The target was bacterial riboflavin kinase: MGKRAGRNPDKKQFGKGLKMTGTVVSGLGVSASFLAIPWVNEQINQKLNFSPYYGTLNIDVHDPNIQKALKKQKSERIVPAEKDFCDALLFGGVIAGRYRCGIILPLVSGYPESILEVVAPVHLKHALGIKDGDGVEVEVQVHV

The starting nanobody, numbered sequentially along its chain, was: EVQLVESGGGLVQAGGSLRLSCVASGIISDKSFMAWYRQPPGNERDWVATIYKSRTVYADSVKGRFTVSRDNAKNTLYLQMNSLEPEDTATYYCWDFRHNIWGQGTLVTVSS

Co-folded model of the target and the binder:
């Protein structure tokens, strides 16, 4: 496939992943507490083959339909050990073209529509030298 | 109806100790998942420690110096902070998963 434009009209979307650019934003900051739970971090390790740093990078991709689109894709799933928690979808990915990561999509009502939560084996803000308001590229692997 | 109130903050010299308390002012039937966070002046809120059932997990920056404990009879979560350093200066918050609530915070200032 030598033509850069040859795949843009294809609704089948044969490819390795979905690339998008977003803006780093602050979350309400409880992701570390969830990642510290054994059945969360162990499932990430089992399914994506890395041990997560206990924190996420939150990215506003400015697309209120992104989570609906991701919910239609084949994904891994974090399944709670307890009834008071909801499932989350889990995708592999690459952040900033550089770090392997996971994208976590909690299946909760009222979850912010254009936000992707990115988890990685390193503290991404420190590793990338980025802060709130900076742009970053993320590729979500939708046929893991 | 449930509120969390942190207390025990104050001014302390480096190397000192403080114990923070987080008291729930309503009925909490399940205290199995709670956490401490802190917000240094002018910075984002950082995770400090989580208690989940009988397990406690700590941020690397506080391991070995901070200990979380819980007194269910008093509806209180504690953070024992030892060997304090100026970098520990922050407003400390507790968080409860079941009600998804935060306390209003207690300020800890560590002077050199």

All structures and effects on binding below were a prediction model's estimates, and none was measured.

The first candidate carried D30T/V57F. In the binder's CDR1, D30 lay near the like-charged target D84, while V57 in CDR2 rested on target A36 and Y54. With these swaps, we saw much looser predicted binding than for the starting design, which remained the baseline. T30 made no lasting contact, and F57 shifted to target P38. The ring may have been too large for valine's site, although the effects of the two swaps were not separated.

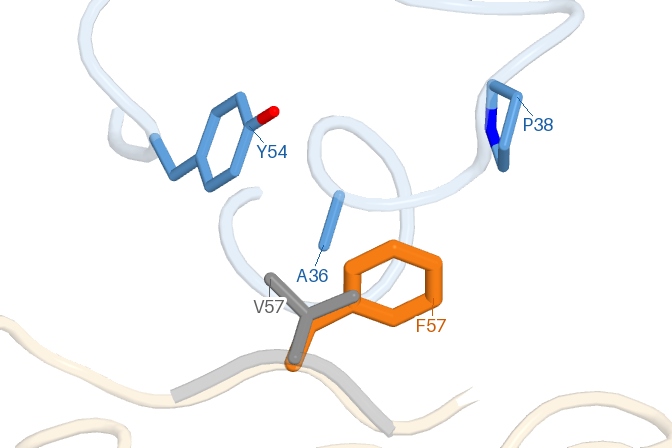
V57F near target A36, P38 and Y54, with the old side chain gray, the new one orange and target residues blue. In every panel, a dashed line is a polar contact in that particular model; the text counts only contacts that most of the models share.

V57P changed only the valine that lay against target A36 and Y54. Predicted binding by this candidate fell far behind that of the baseline. Proline still reached A36 but not Y54, and binder Y52 lost its packing against target I37 and its hydrogen bonds to target W39 and E82. Proline's backbone constraints probably disturbed more of CDR2 than its own position.

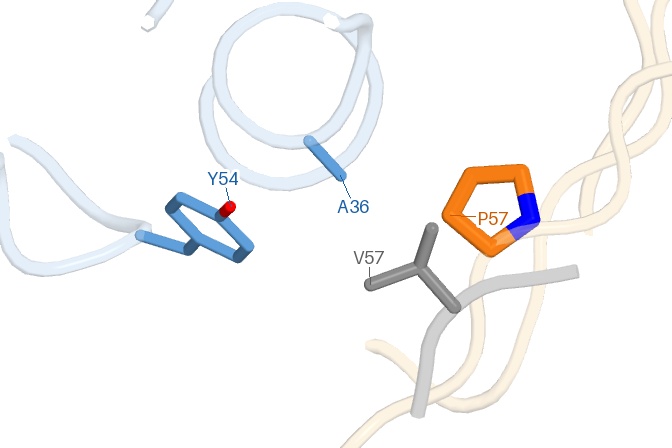
V57P beside target A36 and Y54.

R55Y replaced a CDR2 arginine that leaned on target P38. Carrying it, the binder formed a weaker modelled interaction than the baseline did. Y55 touched target P38 and W39, but binder Y52 lost its contact with target I37 and its hydrogen bond to W39. The added ring seemed to gain its place at a neighbour's expense.

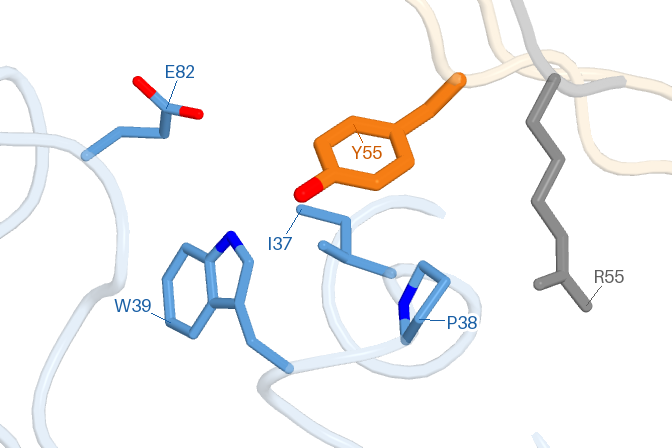
R55Y with target I37, P38, W39 and E82.

F33Y/K53R altered two loops. F33 in CDR1 nestled among target S33, F34, I37 and F85, and K53 in CDR2 lay against target E82 in a salt bridge. The pair was predicted to be highly detrimental to binding relative to the baseline. The binder could not be placed reliably, so no contacts were available to explain the cost of these conservative-looking swaps.

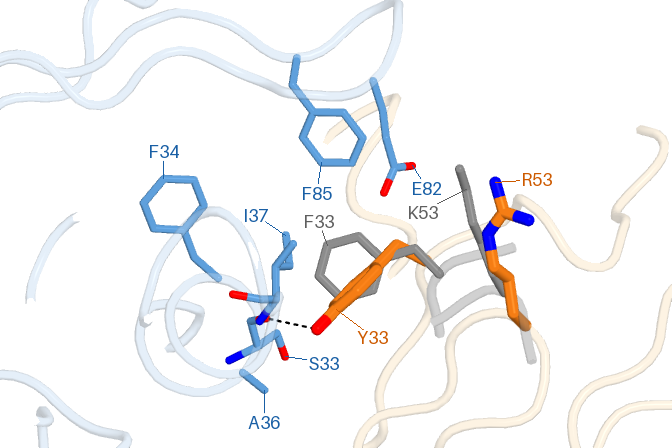
F33Y/K53R with target S33, F34, I37, E82 and F85.

K53V/R98F put hydrophobic side chains in place of K53, paired with target E82, and CDR3's R98, paired with target D84. Once both were introduced, computed binding was far looser than the baseline's. No dependable arrangement of the complex emerged. Removing positive charges opposite an acidic loop was a plausible cause, but neither swap could be singled out.

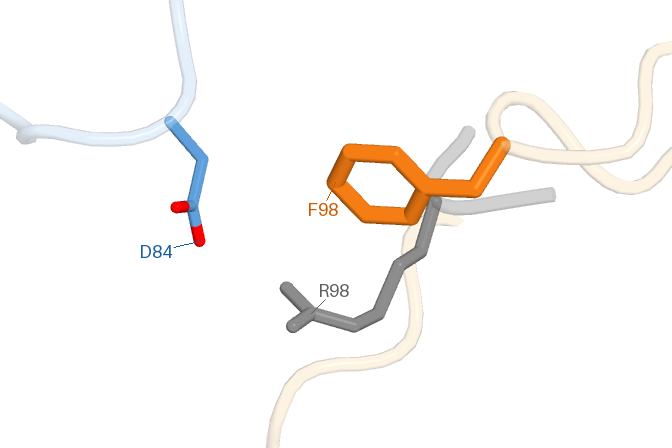
R98F beside target D84.

A35T enlarged a CDR1 alanine that only grazed target S33. This candidate trailed the baseline by a wide margin in predicted binding. Its position on the target was uncertain, leaving no contacts to interpret. One possibility was that the site had too little room for a branched side chain.

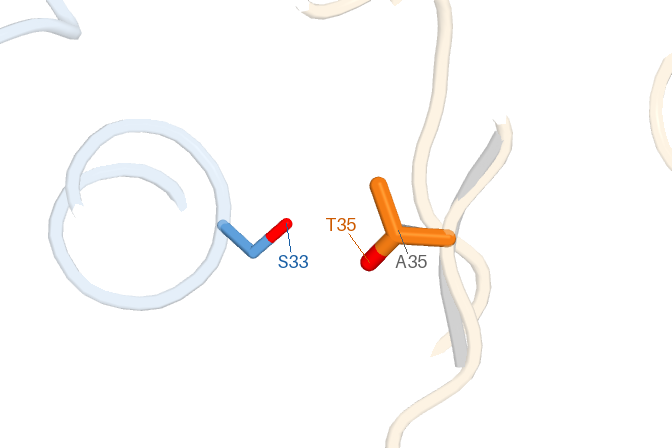
A35T near target S33, with the variant laid onto the earlier design's pose.

Y52N/F97Y changed two aromatic residues. Binder Y52 touched target I37, E82 and F85 and hydrogen-bonded to W39 and E82, while F97 in CDR3 met target F34 and F85. With these swaps, the predicted interaction was much weaker than the baseline's. N52 kept only a hydrogen bond to E82, whereas Y97 retained its packing and added a hydrogen bond to the backbone of target D84. The missing ring at 52 was thus the likelier cause, though it was not tested alone here.

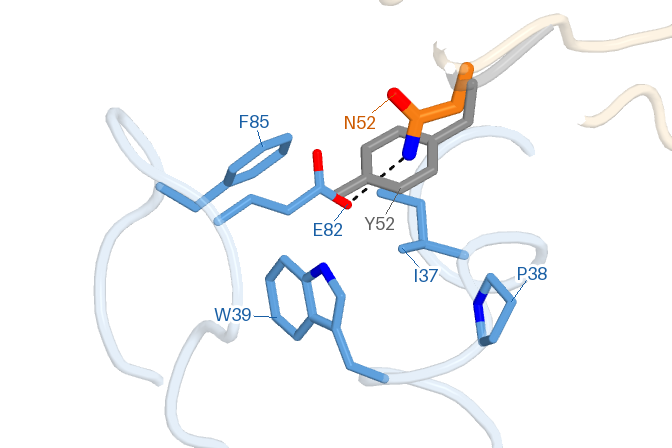
Y52N among target I37, P38, W39, E82 and F85.

A35V/R98K replaced the alanine that brushed target S33 and the arginine that formed a salt bridge with target D84. Relative to the baseline, the combination was expected to harm binding severely. The modelled placement was too uncertain to read. Lysine preserved the charge, and valine, like threonine, added a branch at 35, so crowding was again plausible, although R98K could also have contributed.

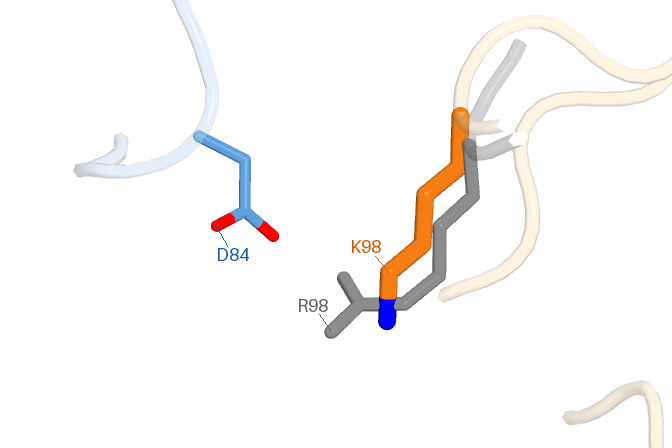
R98K near target D84, with the variant superimposed on the earlier design's pose.

R55S shortened the CDR2 side chain that rested on target P38. On introducing it, we saw tighter predicted binding, and this candidate became the baseline. Serine hardly reached P38, but binder Y52 gained packing against target W39. Together with R55Y, this suggested that a small residue at 55 left Y52 room to settle.

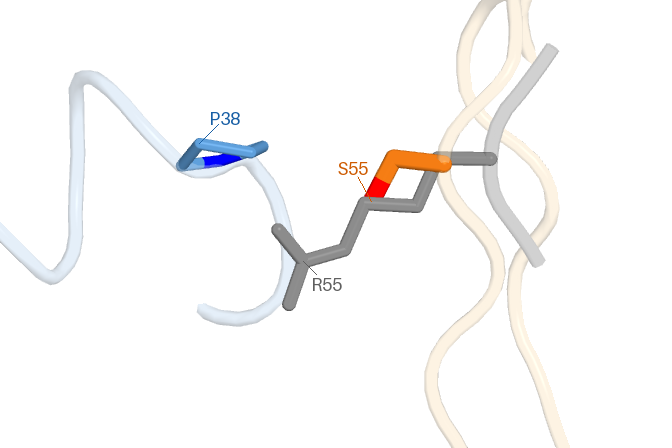
R55S beside target P38.

On the R55S background, F33V/F97L trimmed two phenylalanines. Both had contacted target F34 and F85, and binder F33 had also reached target S33 and I37. Predicted binding surpassed that of the baseline, and both swaps were carried forward. V33 touched only I37, while L97 kept F34 and F85. Binder K31 now met target E82, and binder Y52 and S55 settled against target P38, although framework W47 lost target A36. Smaller hydrophobic residues may have let the loops sit closer, but each swap's share was unknown.

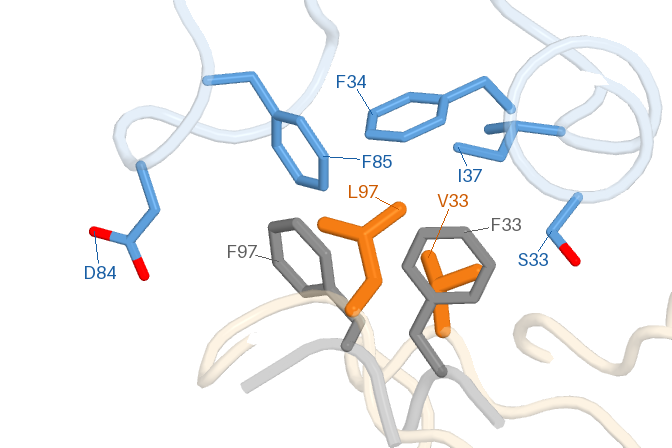
F33V/F97L with target S33, F34, I37 and F85.

Y52T removed the ring that by now lay against target I37, P38, W39 and E82, with hydrogen bonds to the latter two. Carrying threonine, the binder had a far weaker computed interaction than the baseline. T52 still touched I37 and hydrogen-bonded to E82, but missed P38 and W39. Binder K31 and S55 also lost their packing, and binder K53 its salt bridge. Tyrosine thus appeared to anchor the surrounding contacts, consistent with the earlier asparagine candidate.

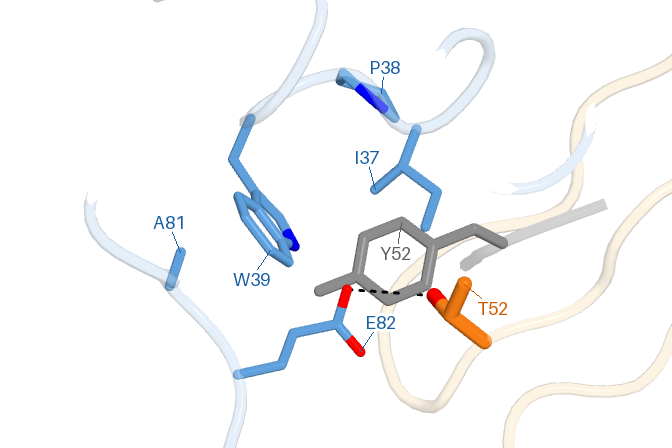
Y52T among target I37, P38, W39 and E82.

K31H/H99R changed a CDR1 lysine lying against target E82 and a CDR3 histidine with no persistent target contact. The pair was predicted to benefit binding and joined the baseline. H31 both touched and hydrogen-bonded to E82, while R99 found no stable partner. Binder R98 moved its salt bridge from target D84 to E82 and hydrogen-bonded to the backbone of target K83, and binder L97 gained target S33. The richer polar network around E82 probably helped, though an indirect contribution from R99 could not be excluded.

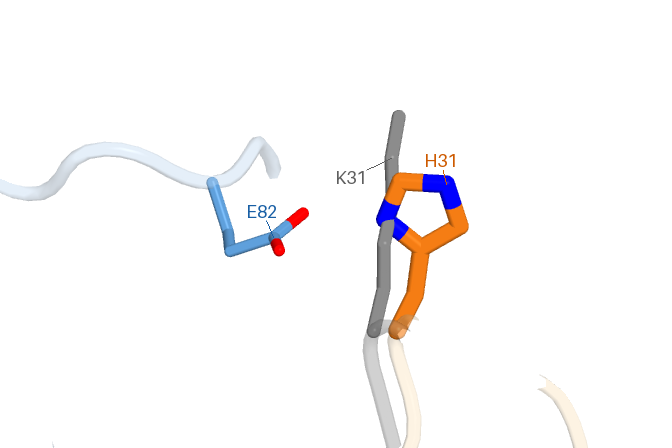
K31H beside target E82.

H31D/L97H replaced the histidine bonded to target E82 and the leucine lying on target S33, F34 and F85. With both in place, modelled binding was much looser than the baseline's. D31 set a negative charge near E82, and H97 kept only F85. Binder R98 returned to target D84, giving up E82 and K83, and binder Y52 lost target P38. Charge repulsion and poorer hydrophobic packing could both have contributed.

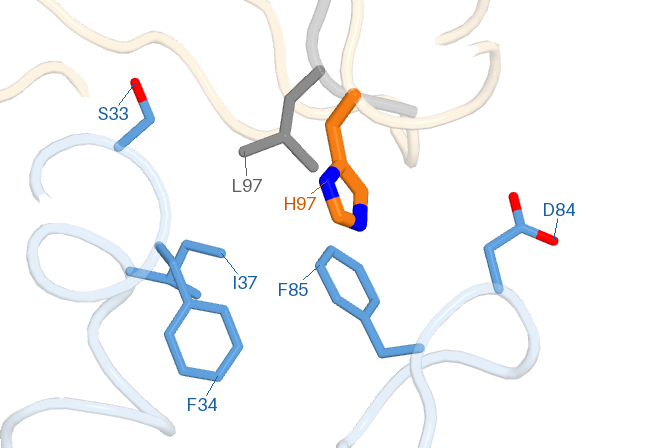
L97H with target S33, F34, D84 and F85.

K53N/R98E changed both binder residues that formed salt bridges with target E82. R98 also contacted target F85 and the backbone of K83. This candidate lagged far behind the baseline in predicted binding. N53 had no consistent contact, and E98 stayed against F85 but sat near the like-charged target D84. As with K53V/R98F, the acidic loop seemed to prefer positive partners.

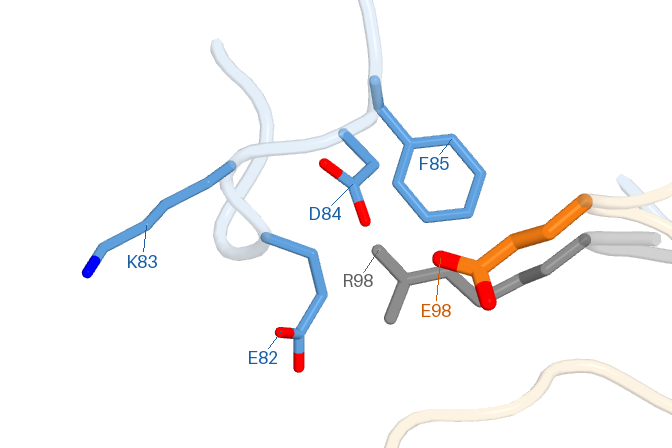
R98E with target E82, K83, D84 and F85.

H31M/L97I exchanged the histidine that hydrogen-bonded to target E82 and the leucine that touched target S33, F34 and F85. Carrying these swaps, the binder was predicted to interact more weakly than the baseline. M31 held no stable contact, and I97 kept F34 and F85 but lost S33. Binder V33 and S55 parted from target I37 and P38, respectively, while framework Y37 and W47 gained contacts. Those gains apparently did not offset the lost hydrogen bond and altered loop packing.

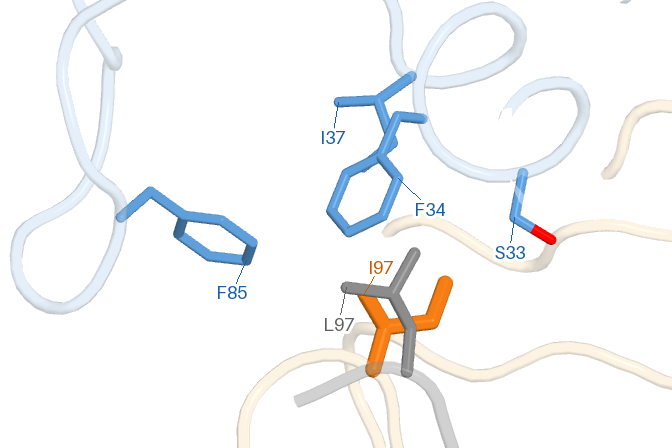
L97I with target S33, F34, I37 and F85.

The best design overall carried K31H/F33V/R55S/F97L/H99R. It had a confidently modelled interface and was predicted to bind far better than the start.

Its sequence was: EVQLVESGGGLVQAGGSLRLSCVASGIISDHSVMAWYRQPPGNERDWVATIYKSSTVYADSVKGRFTVSRDNAKNTLYLQMNSLEPEDTATYYCWDLRRNIWGQGTLVTVSS

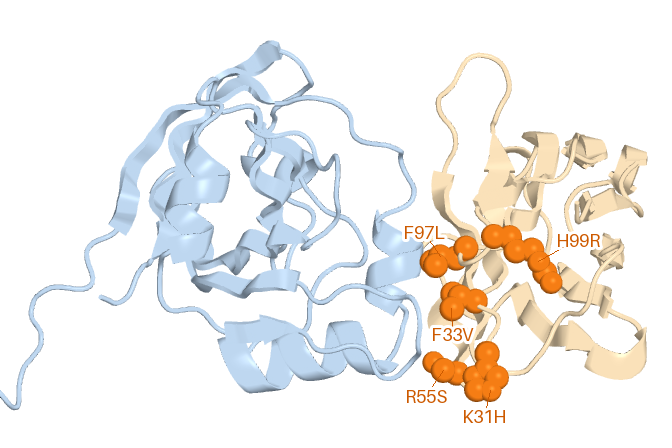
The whole final complex, with the target pale blue, the binder pale orange and side chains that differ from the start as orange spheres.

For this target, the predictions favored a binder anchored by tyrosine at 52, spanning target I37, P38, W39 and E82. Nearby, they favored a small serine at 55 and a valine at 57 against target A36 and Y54. Target E82 was best served by a hydrogen-bonding histidine at 31, introduced together with R99, and by positive side chains at 53 and 98. Over target F34, I37 and F85, the aliphatic pair V33 and L97 was preferred to two phenylalanines. Framework Y37, W47 and W102, with binder T50 and W95, covered the region around target V30, A32 and S33, but were never varied.

The predictions argued against shrinking binder Y52 and against tyrosine at 55, proline at 57 or a branched residue at 35. Less directly, since these changes came in pairs, they also argued against removing the positive charges at 53 and 98 or placing acidic side chains opposite target E82 and D84.